Refining a minibinder against an ancillary SecYEG translocon subunit

The target is an ancillary subunit of the SecYEG translocon from Succinivibrionaceae, and the sequence used here may be a single domain of it.

Target sequence: MDVLTDDHEREEAVKKWWHEYWKPLTLGVVIALAGLLGWRQYQNYQLEAHQEQAYAVFQIQLQLQQHGAAALPQAEEYMQQNEDVFGSVLALDAAAVQIANRDYEGAAKSIDFVKKNGGELLMPSAVLTEARLLNQSGKPADALKVLDSLSNKAYAAEAYEVRGDIELSQGNREAARDAYDKAIKELQGRDMPVSPILLMKFDDVIAAGDSPAYILSLPEDAQEALKAQQQ

The starting binder is an 87-residue helical miniprotein: MSEEILAFLKFAAIYRARAALQRLSDALEELIEKGDLSPEERRRAEEAFYAESARIRRMLREFLDAIDRDDREEIDFLAHRFGLTGF

Predicted complex (target, then binder):
């Protein structure tokens, strides 16, 4: 009696379990798989859209690099349609081209576009570009003031180089040398290569008895050994 | 930093690294064709090419890793070095 009742109760519990849990479990698995598949498709769509956006910006940057001012209309058309960080990347490149071509009004508008639309990512580059604009348009004191407002450590080496360029344009060779030396040392402190152009700028402003740029590009221990030899 | 901006930085860095590697490859090919190099000079040029190629790929990997971690300070530094915030 009890054994038959217990076996029947176990069989009915198993059947109840199949009906109560099998359909919800199967449906739950199907929903989870559909959600995972939908999430993967959404991620793939997002990835492709981001690729196309980055490629479009890269192509216009390449045109500006190859053709200079002739490519400005293409950059400006993109900026009109993209008042965001992506348009601001092009506005930085446009500003550099405009400064190189002495279009200071155009450069000021491009820099303003970056300040409005570029966010925290691009603000340091906008400040550096503004400093170059101010210096080349005859306002070096304002250029140095703008540089002093820049606190982003990722841009310290470039800020020192820009400062050196401004000081040199004013004939302040000692201040320019000090700025370029700091730029070189900042890159060395991060174990980053120092550009040949920065080394050339420093060599143009060294004084008698100063270490030339090729010495400063050496590891710290090699620099100390060579300095000891010169004494 | 928004996912959209991070994705842009990732693909922009990849495109710039590919362009740099292509320019390096083209420069080596021109040197070999027009340089009248001795076998030793050719070997040294090829070794310099592979070393610089490895450096570019290592920098790209470091940047992509910084983006995946959302390491803002490293992203700012490397984005500038990749020319993503100006040329």
């Amino acid at each position: 009696m009890d054994v038959l009742t217990d076996d029947h109760e176990r069989e009915e519990a198993v059947k109840k379990w199949w009906h109560e849990y099998w359909k919800p479990l199967t449906l739950g698995v199907v929903i989870a798989l559909a959600g995972l598949l939908g999430w993967r498709q959404y991620q793939n769509y997002q990835l492709e859209a981001h690729q196309e956006q980055a490629y479009a910006v890269f192509q216009i940057q390449l045109q500006l690099q190859q053709h200079g001012a002739a490519a400005l209309p293409q950059a400006e058309e993109y900026m009109q349609q993209n008042e965001d960080v992506f348009g601001s990347v092009l506005a930085l490149d446009a500003a550099a081209v405009q400064i190189a071509n002495r279009d200071y009004e155009g450069a000021a508008k491009s820099i303003d576009f970056v300040k409005k639309n570029g966010g925290e990512l691009l603000m340091p580059s906008a400040v550096l570009t503004e400093a170059r604009l101010l210096n080349q348009s005859g306002k070096p004191a304002d250029a140095l003031k703008v540089l002093d407002s820049l606190s982003n450590k990722a841009y310290a080496a470039e800020a020192y180089e820009v400062r050196g360029d401004i000081e040199l344009s004013q004939g302040n060779r000692e201040a320019a040398r000090d700025a370029y030396d700091k730029a070189i040392k900042e890159l060395q402190g991060r174990d980053m290569p120092v550009s040949p152009i920065l080394l050339m700028k420093f060599d143009d402003v060294i004084a008698a008895g100063d270490s030339p740029a090729y010495i400063l590009s050496l590891p710290e221990d090699a620099q100390e050994a060579l300095k000891a030899q010169q004494q | 930093m928004s996912e959209e901006i991070l994705a842009f930085l990732k693909f922009a860095a990849i495109y710039r690294a590919r362009a740099a590697l292509q320019r390096l490859s083209d420069a080596l090919e021109e040197l070999i064709e027009k340089g009248d190099l001795s076998p030793e000079e050719r070997r040294r040029a090829e070794e310099a090419f592979y070393a610089e190629s490895a450096r570019i790929r290592r920098m790209l990997r470091e940047f992509l890793d910084a983006i995946d971690r959302d390491d803002r300070e490293e992203i700012d530094f490397l984005a500038h070095r990749f020319g993503l915030t100006g040329f």

The site is mostly helical. The binder's first helix lies along the target helix bearing H50, A54, V57, F58 and Q61, and also reaches target V85, F86 and V89. Its third helix and closing loop meet a second area, which includes target E120, S125, Y155, E158 and M192. All structures and binding verdicts here are computed, with nothing measured. Mutations always refer to the binder, and each candidate is built on and compared with the incumbent, the best design so far.

The first candidate carries M1P, and the predicted verdict is an impaired binder. Binder M1 only grazes target L121, yet with proline there the binder has no reliable modelled position. The loss of so marginal a contact does not explain the result. The starting design remains the incumbent.

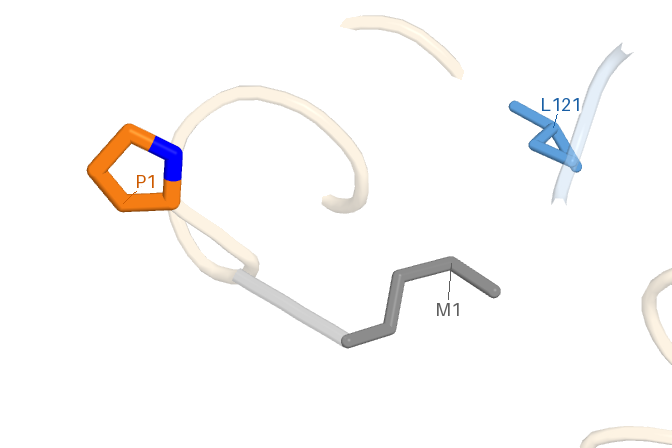
M1P laid onto the earlier design's pose beside target L121, with the old side chain in gray, the new one in orange and target residues in blue. Dashes in these pictures mark polar contacts in a single prediction; the text counts only contacts that most of the models share.

The R16Y candidate is predicted to be detrimental to binding. In the first helix, R16 rests against target F58 and hydrogen bonds to target Q61. The tyrosine version cannot be placed with confidence, so its contacts are unknown. Arginine offers a flexible stem for packing and a polar tip for bonding, and a rigid ring may be unable to do both here. R16 stays.

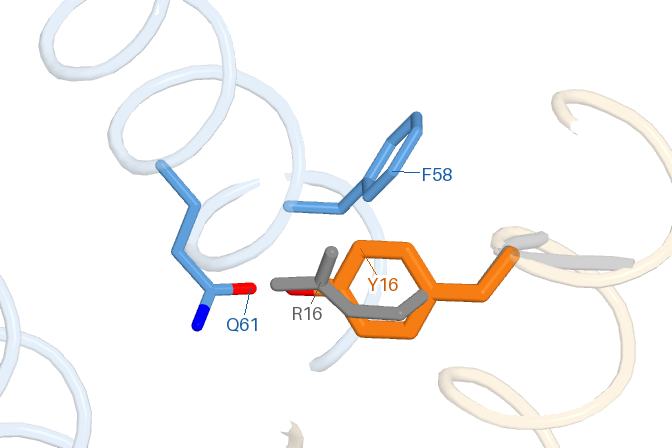
R16Y laid onto the earlier design's pose, with target F58 and Q61.

For A12M, the predicted binding call is a large gain. Alanine at this first-helix position scarcely reaches target A54, whereas methionine packs against A54, V57 and F58. The likely reason is that alanine leaves a hydrophobic patch uncovered, and a long, pliable side chain can follow its shape. This candidate becomes the incumbent.

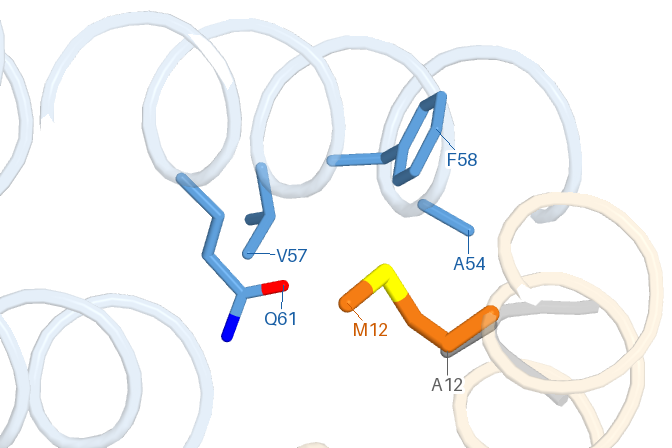
A12M with target A54, V57, F58 and Q61.

Here L9W and M12F are examined together, and predicted binding is diminished. W9 keeps the leucine's contact with target L121 and adds L122. F12 holds on to target V57 and F58 and reaches Q61 and V89, but gives up A54, while binder F11 loses target H50. The larger rings may nudge the helix out of its best fit, though neither mutation can be blamed alone. Touching more residues need not mean fitting better, and the incumbent keeps L9 and M12.

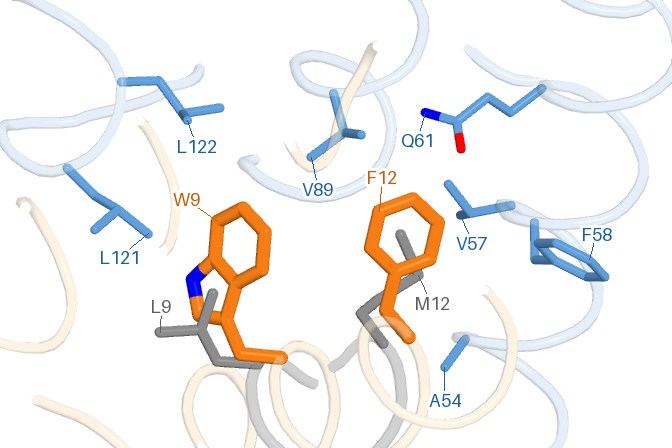
M12F and L9W with target A54, V57, F58, Q61, V89, L121 and L122.

After F8M and R81L, the expected affinity is far lower. In the incumbent, F8 sits among target A54, V57, F86 and V89, while R81, in the third helix, lies against target M192 and hydrogen bonds to the backbone of P193. The candidate has no dependable pose. Methionine lacks the broad face of the ring and leucine cannot make a side-chain hydrogen bond, so either change could be responsible. Both are discarded.

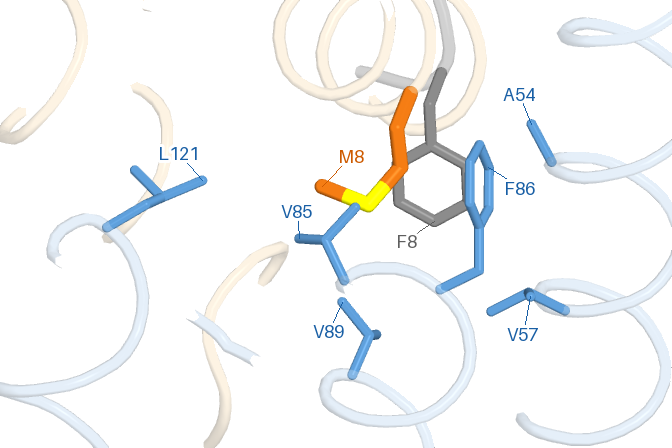
F8M with target A54, V57, V85, F86, V89 and L121.

With I5F and F11L, modelled binding moves sharply downward. Both positions are in the first helix, where I5 contacts target V85 and F11 covers target L47, H50 and Q51. Again the binder cannot be reliably placed. Crowding at position 5, lost coverage at position 11, or both could account for this, even though all the side chains remain hydrophobic. The incumbent stands.

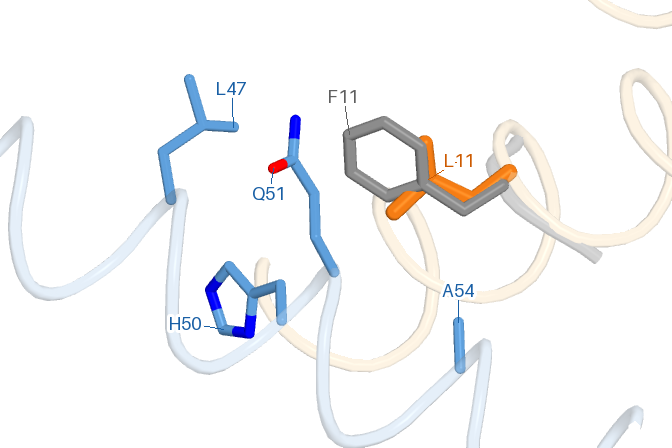
F11L with target L47, H50, Q51 and A54.

The A19Y candidate receives the verdict of an improved binder in prediction. Farther along the first helix, A19 makes only glancing contact with target F58. Tyrosine packs against F58 and L62 and hydrogen bonds to target Q66. It plausibly suits this spot because its ring covers nonpolar surface while its hydroxyl meets a polar neighbor. The new incumbent carries Y19 along with M12.

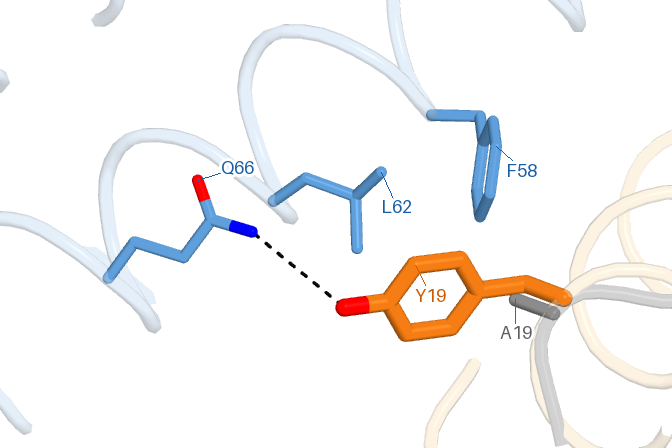
A19Y with target F58, L62 and Q66.

The pairing of A48R and H80L is computed to be beneficial. Position 48, in the second helix, has no persistent target contact as either residue. In the third helix, H80 packs against target Y155 and E158, whereas L80 contacts just Y155. Binder T85 also loses a hydrogen bond to target S125. Leucine may suit the face of the Y155 ring, or arginine may act indirectly, but the contacts do not explain the gain or assign it to either mutation. Both pass into the incumbent.

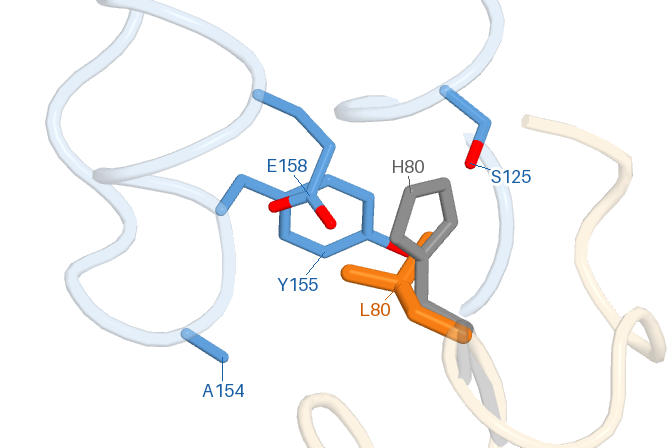
H80L with target S125, A154, Y155 and E158.

For Y15F, the call is essentially no change in predicted binding. In the incumbent's first helix, Y15 hydrogen bonds to target Q51 and packs against A54, Y55 and F58. Phenylalanine retains that packing and simply rests against Q51. Elsewhere, binder M59 picks up target M192 and binder L80 picks up target E158, while the salt bridge from binder R72 to target E120 disappears. The ring seems to matter more than its hydroxyl. With no advantage shown, Y15 stays.

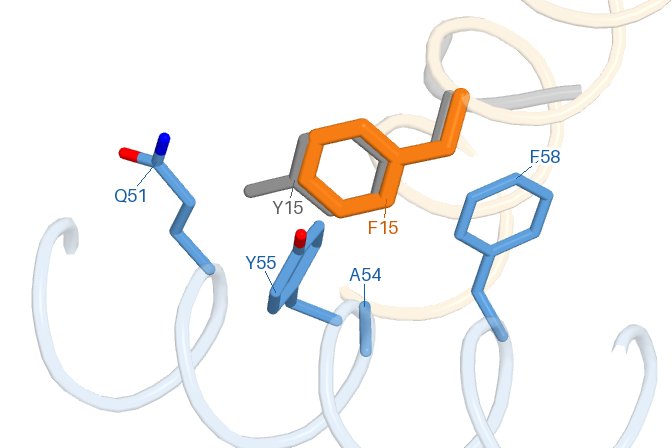
Y15F with target Q51, A54, Y55 and F58.

When E52D is examined, modelled binding is practically unaffected. This second-helix position makes no lasting contact with the target before or after. Shortening the side chain while keeping its charge presumably changes little that the target encounters, and the incumbent retains E52.

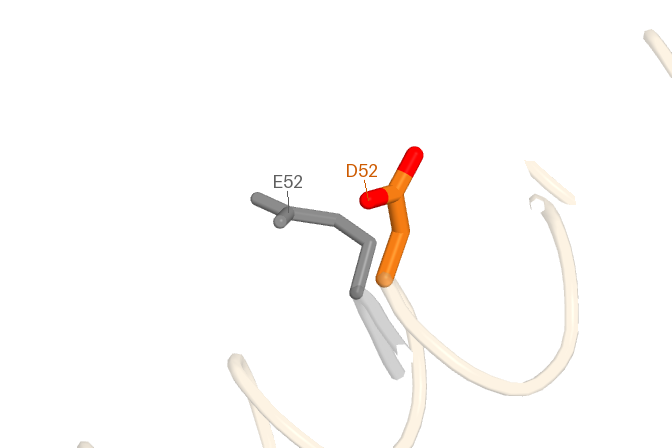
E52D, with no target residue near enough to be drawn.

After L84I, the predicted affinity is higher. In the closing loop, L84 only brushes target Q61 and V89, while I84 hydrogen bonds to Q61 through its backbone. Binder M59 gains contact with target M192, binder F77 with target L187 and binder F87 with target T129, although binder L9 loses target L121. Isoleucine branches closer to the backbone than leucine, so it may favor a loop shape that seats several neighbors better. This candidate takes over as the incumbent.

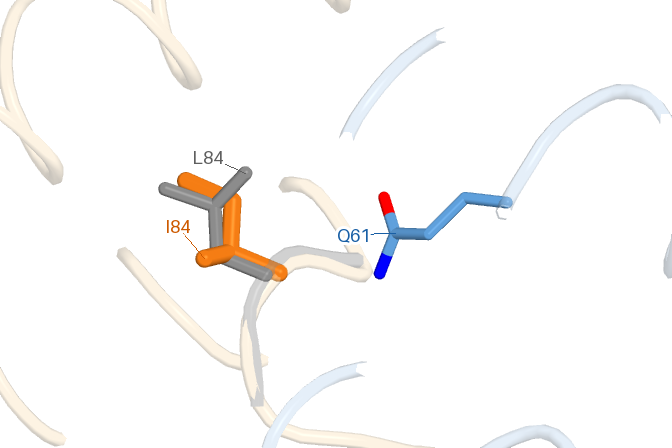
L84I with target Q61.

With Y15F applied to this newer incumbent, predicted binding moves in neither direction to any real degree. Y15 now hydrogen bonds to both the side chain and the backbone of target Q51. F15 trades those bonds for packing and keeps target A54, Y55 and F58, while binder F87 loses target T129. A hydrogen bond can add little when its partners must give up water to form it, which may be the case here. The tyrosine is kept.

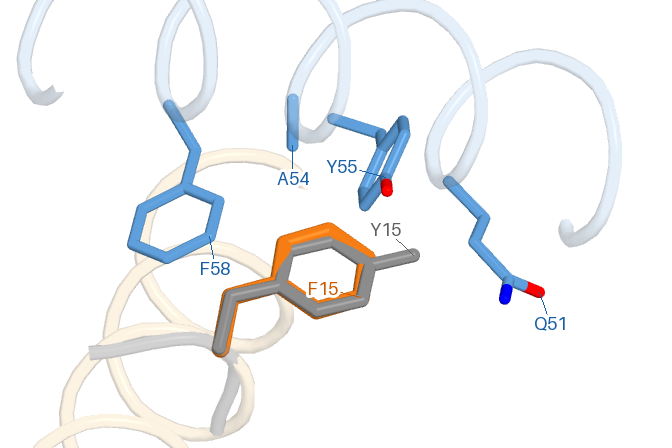
Y15F with target Q51, A54, Y55 and F58.

The candidate combining L6K and E52D is judged a roughly equivalent binder in the model. Neither position, in the first and second helices respectively, engages the target consistently with its old or new side chain. Binder R58 gains a salt bridge to target D191, while binder R72 loses its packing and backbone hydrogen bond with target E120, and binder F87 loses target T129. These shifts may offset one another or simply be minor. Neither mutation is adopted.

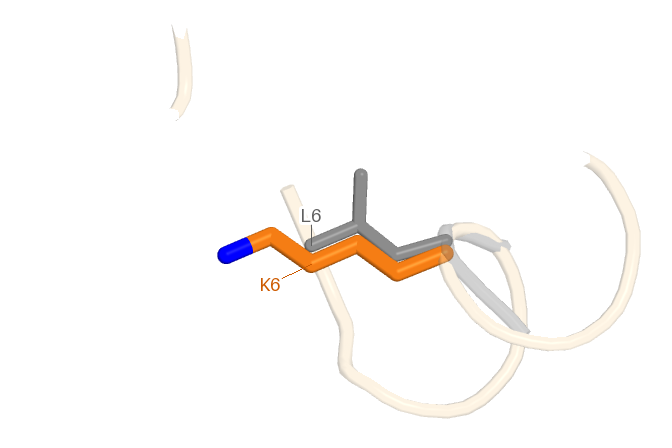
L6K, with no target residue near enough to be drawn.

The A7Q candidate proves inconsequential for computed binding. Alanine in the first helix already packs against target H50, and glutamine does the same without finding a new partner. There appears to be room for a longer, polar side chain but no reward for it, so A7 remains.

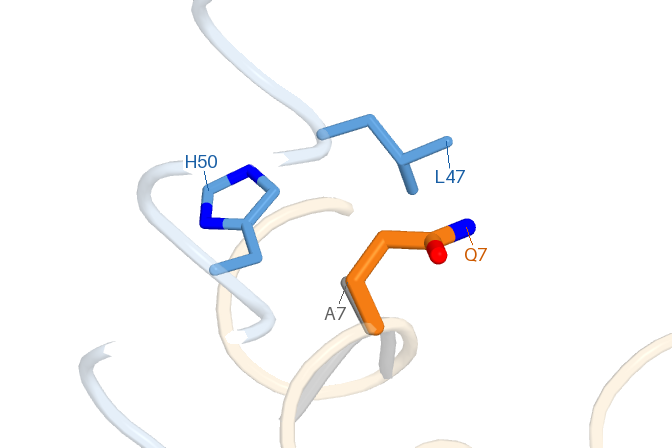
A7Q with target L47 and H50.

For A7Q together with A20M, the predicted call is no appreciable change. Q7 again contacts target H50, and position 20 has no stable target contact as alanine or methionine. Binder Y15 loses its hydrogen bond to the backbone of target Q51. The same substitution that helps at position 12 seems to add nothing at position 20, probably because it finds no target surface to cover. The incumbent is unchanged.

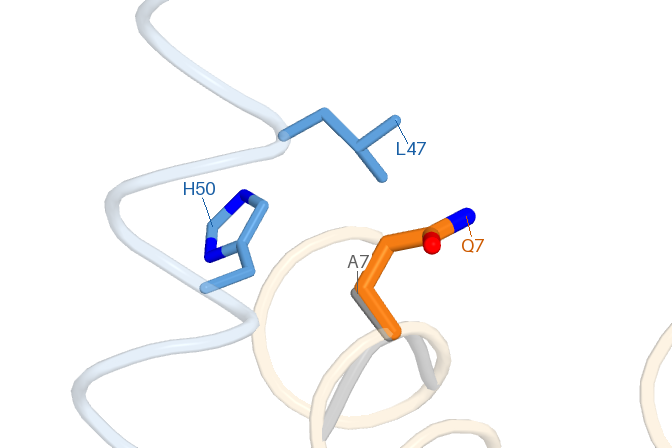
A7Q with target L47 and H50.

The best design overall carries A12M, A19Y, A48R, H80L and L84I. It has a confidently modelled interface and is predicted to bind far better than the starting design.

Its sequence is: MSEEILAFLKFMAIYRARYALQRLSDALEELIEKGDLSPEERRRAEERFYAESARIRRMLREFLDAIDRDDREEIDFLALRFGITGF

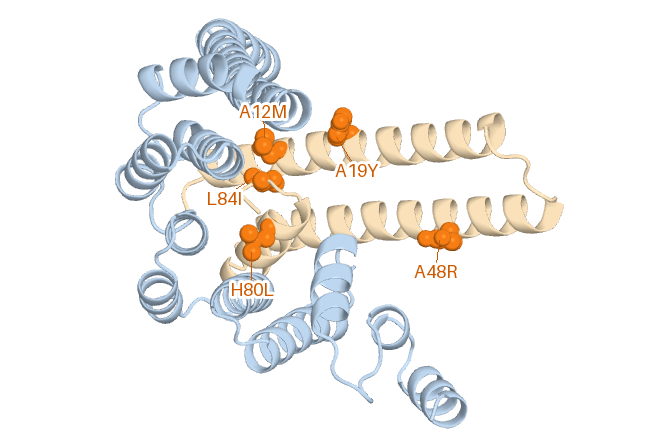
The whole final complex, with the target in pale blue, the binder in pale orange and the side chains that differ from the start as orange spheres.

Against this target, the predictions favor a first helix that covers the hydrophobic strip around target A54, V57, F58 and L62. They favor a flexible nonpolar methionine at binder position 12, an aromatic ring at 15 with or without a hydroxyl, arginine at 16 to reach target Q61, and tyrosine at 19 to combine packing with a bond to target Q66. Binder I5, F8 and F11 are best retained, though each was changed only as part of a pair.

Across the rest of the site, the predictions favor isoleucine over leucine at binder position 84 and accept leucine at 80 against target Y155, tested only alongside R48. In the final model, binder F77 and F87 supply broad aromatic packing, binder E73 and E74 pair with target R190, and binder R81 pairs with target E158. The changes to avoid are proline at position 1, tyrosine at 16, and the pairs L9W with M12F, F8M with R81L, and I5F with F11L. The mutations tried at 6, 7, 20 and 52 offer little, and the clearest predicted gains come from enlarging an alanine that falls just short of hydrophobic target surface.